Side-chain replacements in a nanobody designed against an HMA domain

The starting design was a 125-residue nanobody modelled against an HMA domain-containing protein from Leisingera sp. ANG-M7, possibly a single domain of that protein.

Target sequence: MSIVGWRPGVRTIDLINKVKDLKSCRLGVAKREVDLLLASGDFQIGFEIDADDWEEVVRELNSIGVDVEISEGN

Starting nanobody: QVQLVESGGGSVQAGGSLRLSCAASGQTSSISALGWFRQAPGKEREGVAALSSEYHVKYYADSVKGRFTVSLDNAKNTVYLQMNSLKPEDTALYYCAASSRALPKFRRLESWDYWGQGTQVTVSA

Computed backbone of the complex, before any changes:
Amino acid sequence: MSIVGWRPGVRTIDLINKVKDLKSCRLGVAKREVDLLLASGDFQIGFEIDADDWEEVVRELNSIGVDVEISEGN
Amino acid sequence: QVQLVESGGGSVQAGGSLRLSCAASGQTSSISALGWFRQAPGKEREGVAALSSEYHVKYYADSVKGRFTVSLDNAKNTVYLQMNSLKPEDTALYYCAASSRALPKFRRLESWDYWGQGTQVTVSA
């Protein structure tokens, strides 16, 4: 799953906290990735999620104000 | 009842581009997801790209990611597939599909309630 864009009104602090939780990383790492996402049209935040949890993650990220892509292999 | 009509198919050389359109009509308020599937001769129908407008999420098969873009015009109830850098392996009958589920299973054809008749895409080497 990847965060690939943002919409006007994106809740930046909620996004930083959500990225931190999704990637199990330090807050400073999450903030840097969010800053790159917001500054660049080409940067994407990629992470793996459980197949059973993906629907709730999609709903939450949409509520925060970001666009998501799901890529499924063979 | 929902009707789906595809257009924009055709023949193109490898490296070329095509844009497919799918117009939805009827009880379109019941549609929460729209997508594109394809079937090559002798192969099973497979998911290409889809989107849920409610949740701002897009789905892509790995084989088309970076080359194909799915988009939606809500005012026209029309989903598009922009196909760039086309390869002979993309040759197939392309179908539009719709689901009443906001997050249908991309690889599970039974999650998709309505289907178009298909439009042929042929990519020559």

Residues are numbered sequentially along each chain, without an antibody numbering scheme. All structures here were predicted, and every effect came from comparing computed interfaces, with nothing measured.

The nanobody's CDR2 and adjoining framework lay along a target strand, with binder His56, Lys58, Tyr60 and Asp62 forming backbone hydrogen bonds to target Val68, Ile70 and Glu72. Binder Tyr55, Val57 and Tyr59 in CDR2 and Leu103 in CDR3 rested against target Ile70 and a helix bearing Trp54, Glu55, Val58, Arg59 and Asn62. Binder Phe106 and Arg107 reached the target's C-terminal end. This design began as the current lead.

The first mutant combined p.Val57Ile and p.Tyr59Thr in CDR2. Binder Val57 had touched target Val58 and Ile70, and Tyr59 had touched target Trp54 and Ile70. The pair ranked lower, and the model could not place the nanobody reliably. Isoleucine may have crowded the site, or threonine may have left nonpolar surface uncovered.

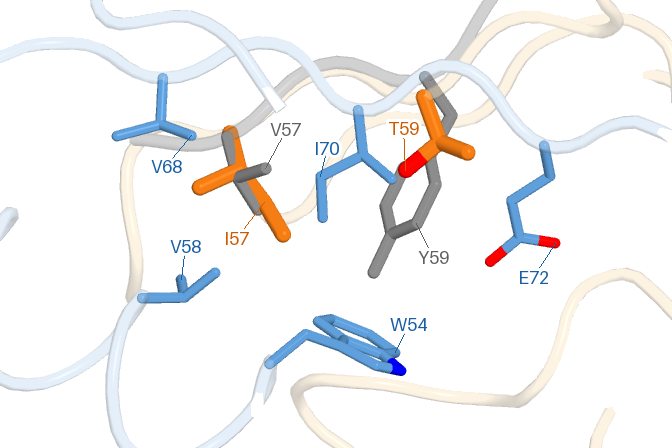
The replacements p.Val57Ile and p.Tyr59Thr near target Trp54, Val58 and Ile70, with old side chains gray, new ones orange and target residues blue. The close-ups each come from a single predicted structure, whose polar contacts are dashed; the text follows the consensus of the predictions, so the two can differ.

Next came p.Tyr55Gln with p.Leu103Ala. Binder Tyr55 had lain against target Val58, Arg59 and Asn62, and Leu103 against target Trp54, Glu55 and Val58. The calculation disfavored this mutant and gave no dependable arrangement. Both replacements took hydrophobic surface away from the helix, so either could have been responsible.

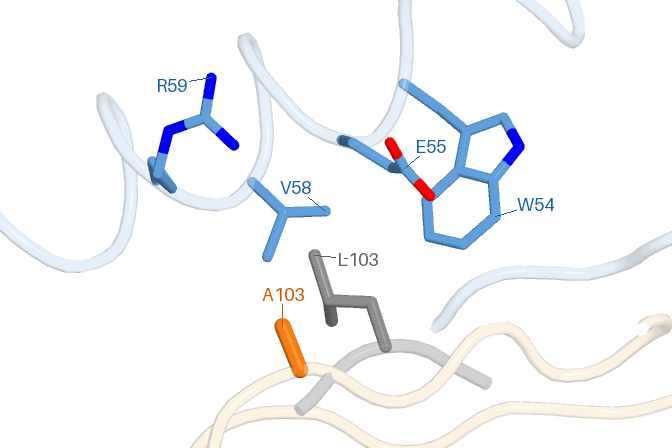
The replacement p.Leu103Ala beside target Trp54, Glu55 and Val58.

Another mutant paired p.Lys58Ile with p.Leu103Val. Binder Lys58 had bonded through its backbone to target Val68 and Ile70, while Leu103 met the helix. It came out behind in the prediction, with its placement uncertain. Valine may have been too short to reach the helix, though the loss of lysine could also have mattered.

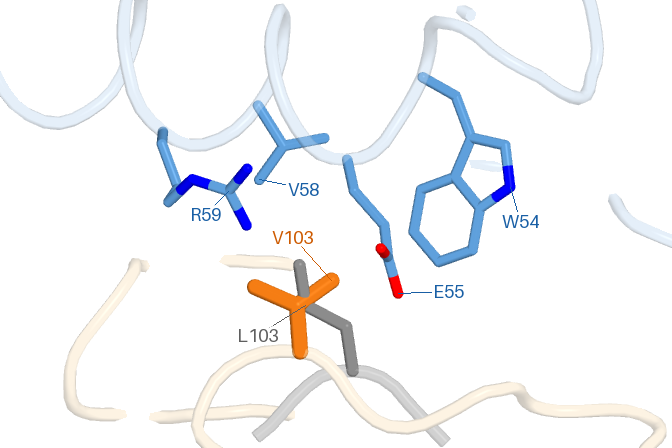
The replacement p.Leu103Val beside target Trp54, Glu55 and Val58.

The replacements p.Tyr55Phe and p.Lys58Arg altered the CDR2 tyrosine on the helix and the lysine on the strand. This mutant ranked about level and was not kept. Binder Phe55 touched target Arg59 and Asn62 but no longer Val58. Binder Arg58 retained the backbone bonds and added a salt bridge to target Glu69. An exposed ion pair often gains little over contact with water, which may explain the lack of net change.

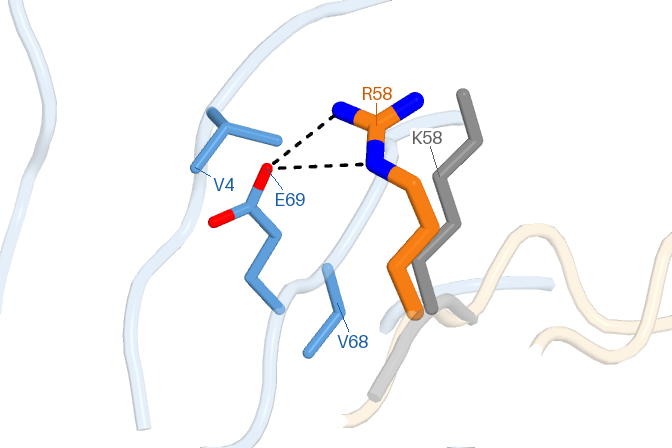
The replacement p.Lys58Arg beside target Val68 and Glu69.

Leucine was then placed at two aromatic positions, with p.Tyr55Leu and p.Phe106Leu. Binder Tyr55 had covered part of the helix, and Phe106 had leaned on target Glu72. The calculation favored the pair, which became the current lead. Binder Leu55 kept the tyrosine's partners, while Leu106 stayed against target Glu72 and added a backbone hydrogen bond to it. Binder Glu54 gained a salt bridge to target Arg59, although binder Tyr59 and Leu103 lost touch with target Trp54. The smaller side chains may have seated the loops better, but their contributions could not be separated.

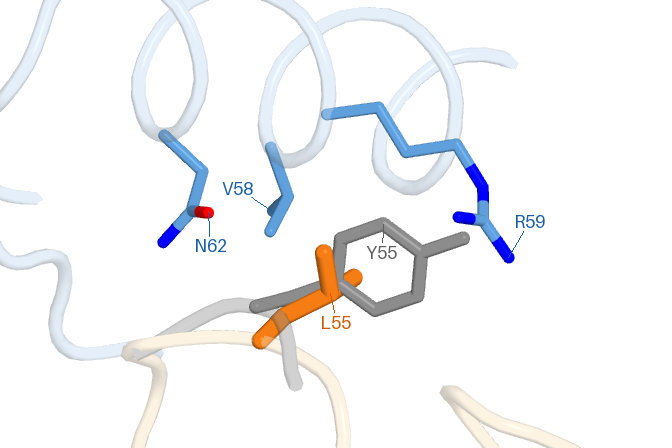
The replacement p.Tyr55Leu beside target Val58, Arg59 and Asn62.

On that background, p.Val57Tyr changed a binder residue nestled among target Val58, Val68 and Ile70. It ranked far lower, and no trustworthy complex emerged. A large ring with a polar tip probably could not fit this tight nonpolar space between helix and strand.

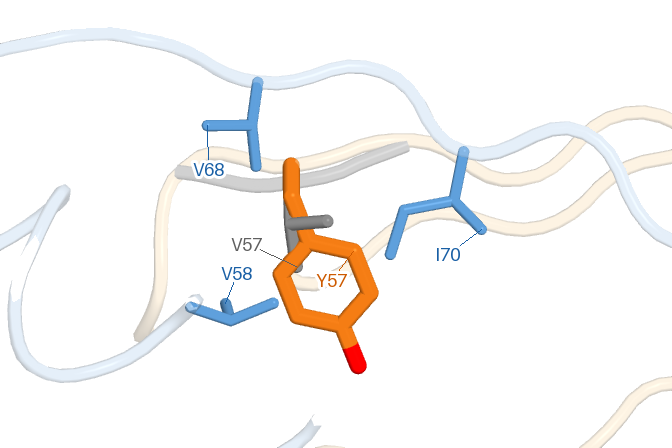
The replacement p.Val57Tyr among target Val58, Val68 and Ile70.

The following mutant carried p.Leu55Asp and p.Arg107Tyr. Binder Leu55 had contacted target Val58, Arg59 and Asn62, and Arg107 had made a backbone hydrogen bond to target Glu72. The prediction put it far behind and left its position unresolved. Aspartate removed a nonpolar contact, and tyrosine removed a positive charge near an acidic residue, so either may have hurt.

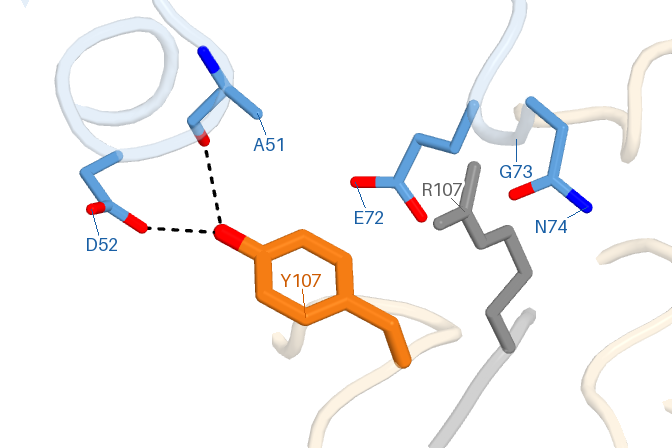
The replacement p.Arg107Tyr near target Glu72, Gly73 and Asn74.

In CDR3, p.Leu103Arg was combined with p.Leu106Val. Binder Leu103 had touched target Glu55 and Val58, and Leu106 had sat against target Glu72. This mutant was strongly disfavored, without a reliable docking. Despite the nearby glutamate, arginine may have suited the nonpolar patch around target Val58 poorly, and the shorter valine may have added to the loss.

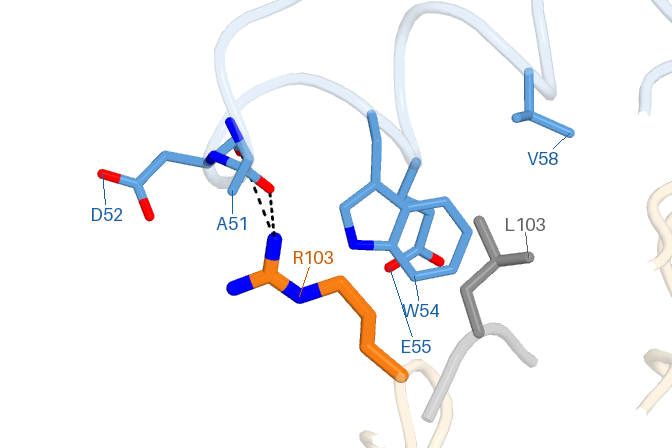
The replacement p.Leu103Arg near target Trp54, Glu55 and Val58.

The same p.Leu103Arg was also tried with p.Lys58Arg, at the lysine whose backbone paired with the target strand. The mutant ranked far lower, and the model again found no convincing placement. Since binder Arg58 had been tolerated in an earlier pair, Arg103 was the likelier cause.

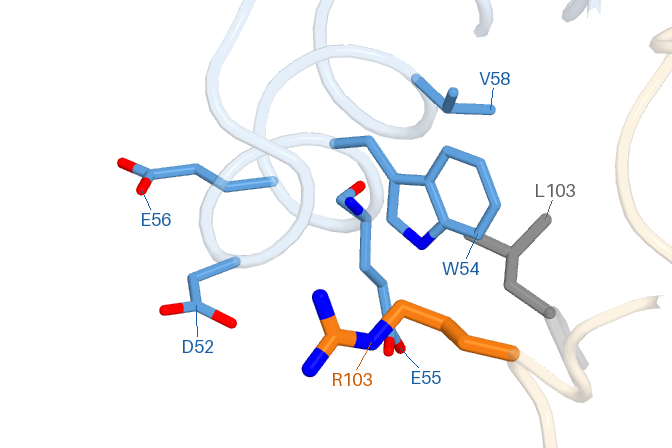
The replacement p.Leu103Arg near target Trp54, Glu55 and Val58, with the mutant laid onto the earlier design's pose.

Then p.Ala102Thr was joined with p.Leu106Phe. Binder Ala102 had only grazed target Arg59, while Leu106 had both contacted and hydrogen-bonded to target Glu72. The result was about even, and the current lead stayed. Binder Thr102 remained peripheral, and Phe106 kept the contact without the hydrogen bond. The salt bridge from binder Glu54 also disappeared. Position 106 therefore seemed to accept either hydrophobic side chain, unless the threonine masked a difference.

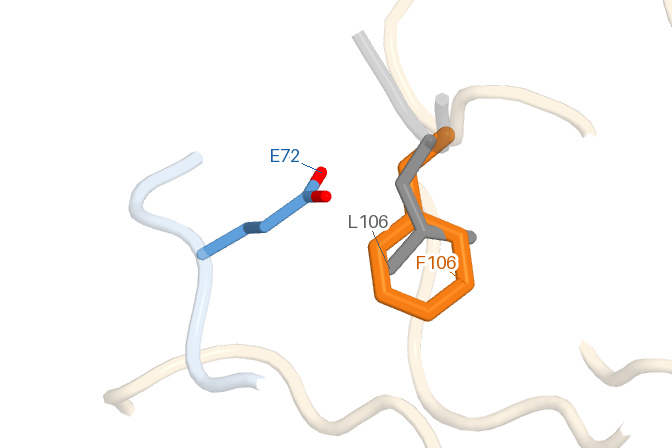
The replacement p.Leu106Phe beside target Glu72.

The single replacement p.Lys105Arg changed a CDR3 residue that had rested on target Trp54. It came out ahead in the prediction and became the current lead. Binder Arg105 now touched target Ala51, and binder Glu46 gained a hydrogen bond to target Asn74. Arginine's longer reach and broad charged end may have suited this acidic neighborhood, though the contacts did not establish why it helped.

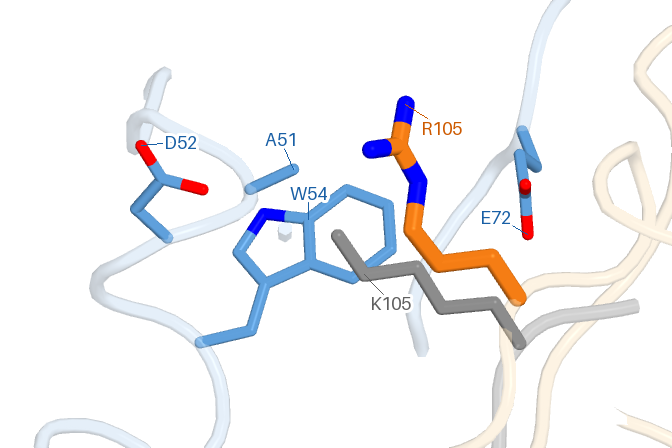
The replacement p.Lys105Arg near target Ala51, Trp54 and Glu72.

With p.Leu55Gly, the binder side chain lying against target Val58 and Arg59 was removed. The calculation strongly disfavored it. Glycine made no consistent contact, and neighboring bonds went too, from binder Glu54 to target Arg59 and from binder His56 to target Asn62. A new hydrogen bond from that histidine to target Asp67 did not compensate. Leucine had probably both covered the helix and steadied the loop.

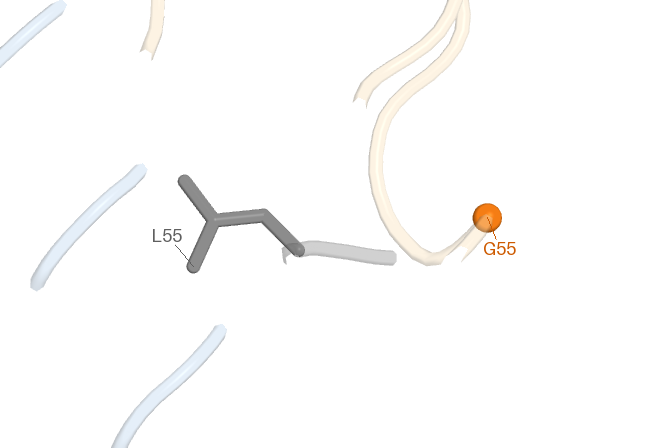
The replacement p.Leu55Gly, with the old binder laid onto the new pose and no target residue close enough to be drawn.

The replacement p.Lys58Phe put a ring at the binder position paired with target Val68 and Ile70. This mutant fell far behind. The backbone bonds survived, but binder Val57 lost target Val68, binder Leu103 lost target Val58, and binder His56 lost its bond to target Asn62. The side chain thus mattered even where the listed bonds came from the backbone, perhaps because a flexible positive group suited nearby target Glu69 better than a rigid ring.

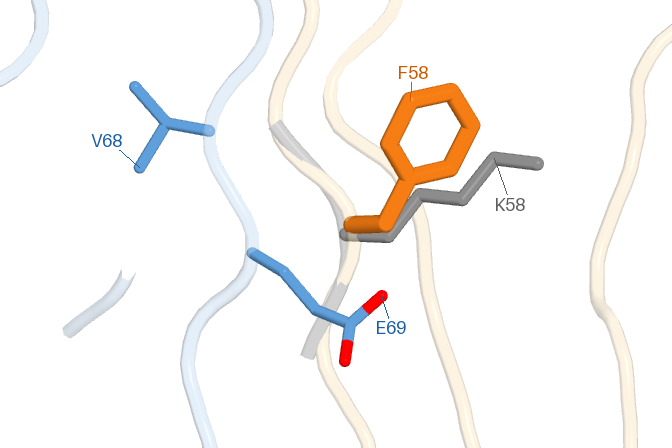
The replacement p.Lys58Phe beside target Val68 and Glu69.

Next, p.Ala102Thr was combined with p.Leu103Phe. Binder Ala102 had brushed target Glu55 and Arg59, and Leu103 had touched target Glu55 and Val58. The pair ranked higher and took over as the current lead. Binder Thr102 stayed marginal, whereas Phe103 spread across target Trp54, Glu55, Val58 and Ile70. The ring apparently filled the space between helix and strand more fully. The salt bridge from binder Glu54 was lost, suggesting that it was dispensable.

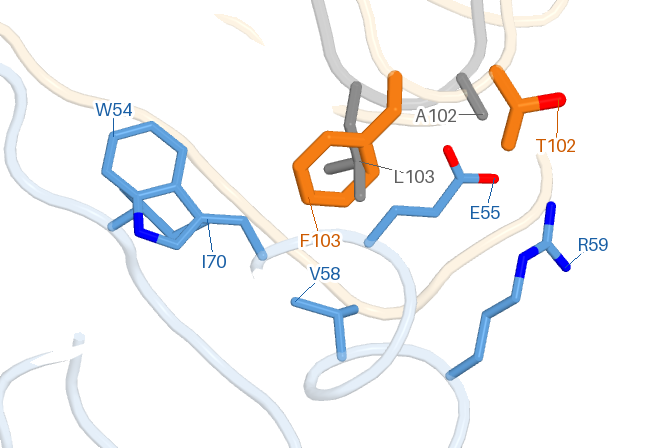
The replacements p.Leu103Phe and p.Ala102Thr near target Trp54, Glu55, Val58, Arg59 and Ile70.

The reversion p.Phe103Leu removed that ring from its helix and strand contacts while leaving binder Thr102 in place. It was disfavored. Leucine reached only target Glu55 and Val58, and binder Arg105 lost contact with target Trp54. This isolated a benefit from phenylalanine, probably through its wider nonpolar coverage, and Phe103 stayed.

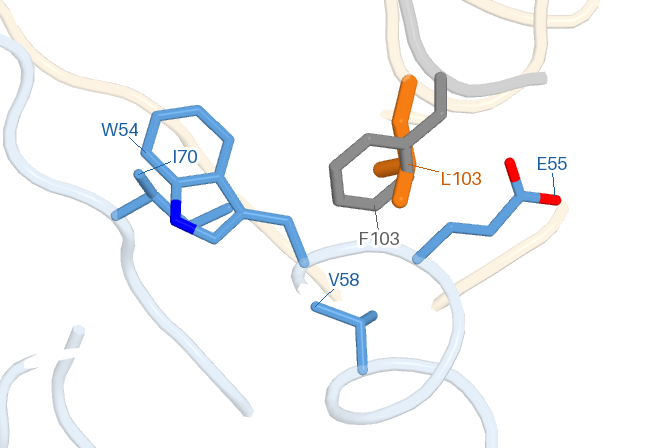
The replacement p.Phe103Leu beside target Trp54, Glu55, Val58 and Ile70.

In CDR2, p.Tyr59Phe removed the hydroxyl from a binder ring resting on target Ile70. The prediction put this mutant ahead, making it the current lead. Phenylalanine kept the same partner, while binder Leu55 slipped away from target Val58. The contacts did not explain the gain, although shedding a partly buried polar group could have helped.

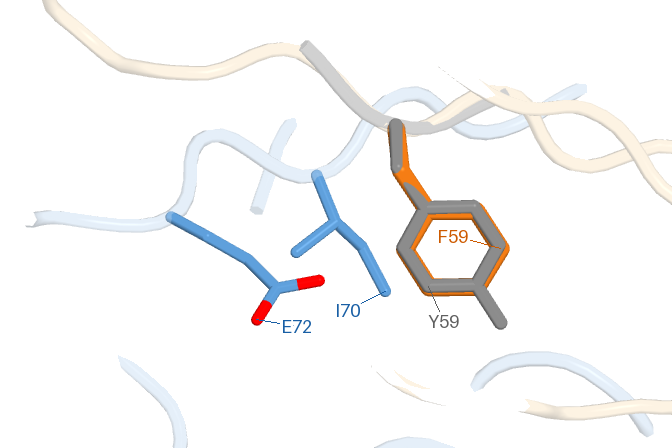
The replacement p.Tyr59Phe near target Ile70 and Glu72.

The replacement p.Leu106Lys introduced a positive charge where binder Leu106 had lain against target Glu72 and made a backbone hydrogen bond to it. It ranked far lower. Lysine scarcely reached the glutamate, and binder Phe103 lost target Glu55, Val58 and Ile70. New contacts from binder Leu55 and Phe59 did not offset this. A hydrophobic residue at 106 probably helped hold CDR3 in position.

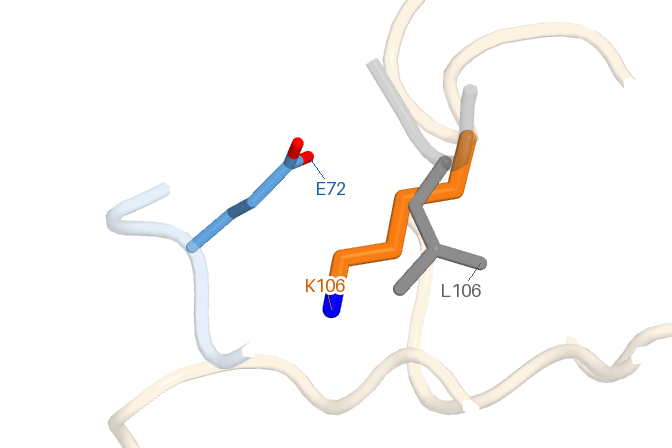
The replacement p.Leu106Lys beside target Glu72.

A further mutant combined p.Val57Ala and p.Lys58Arg. Binder Val57 had sat among target Val58, Val68 and Ile70, with Lys58 paired along the strand. It came out behind. Binder Arg58 again formed a salt bridge to target Glu69, but Ala57 made only faint contact with target Val58 and Val68, and binder His56 lost its bond to target Asp67. Given the earlier tolerance of Arg58, an underfilled site at 57 was the more probable cause.

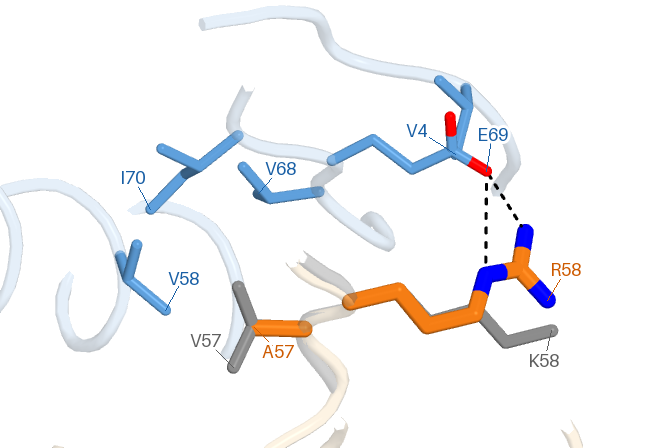
The replacements p.Lys58Arg and p.Val57Ala near target Val58, Val68, Glu69 and Ile70.

The best design overall was the lead that acquired p.Tyr59Phe, and it also carried p.Tyr55Leu, p.Ala102Thr, p.Leu103Phe, p.Lys105Arg and p.Phe106Leu. It ranked far higher than the start, with a confidently predicted interface. The strand pairing persisted, and binder Arg105 lay on target Trp54 while forming a salt bridge to target Glu72.

Final nanobody: QVQLVESGGGSVQAGGSLRLSCAASGQTSSISALGWFRQAPGKEREGVAALSSELHVKFYADSVKGRFTVSLDNAKNTVYLQMNSLKPEDTALYYCAASSRTFPRLRRLESWDYWGQGTQVTVSA

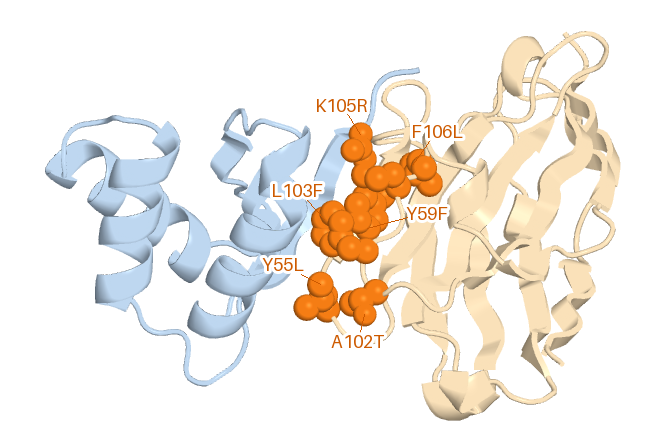
The whole final complex, with the target pale blue, the binder pale orange and side chains that differ from the start shown as orange spheres.

The predictions favored a binder that paired its backbone with target Val68, Ile70 and Glu72 and closely covered the nonpolar surface of target Trp54, Val58 and Ile70. On the binder, that meant valine at 57 and phenylalanine at 59 and 103. They also favored leucine at 55 against the helix, a long positive side chain at 58, arginine at 105, and leucine or possibly phenylalanine at 106. Threonine at 102 showed no benefit of its own.

The clearest replacements to avoid were glycine at 55, tyrosine at 57, phenylalanine at 58 and lysine at 106. Paired mutants also cast doubt on polar residues at 55, alanine or isoleucine at 57, and small or charged residues at 103. Placing an opposite charge near a target glutamate did not by itself improve predicted binding, and the calculation responded more consistently to how well the nonpolar side chains fit.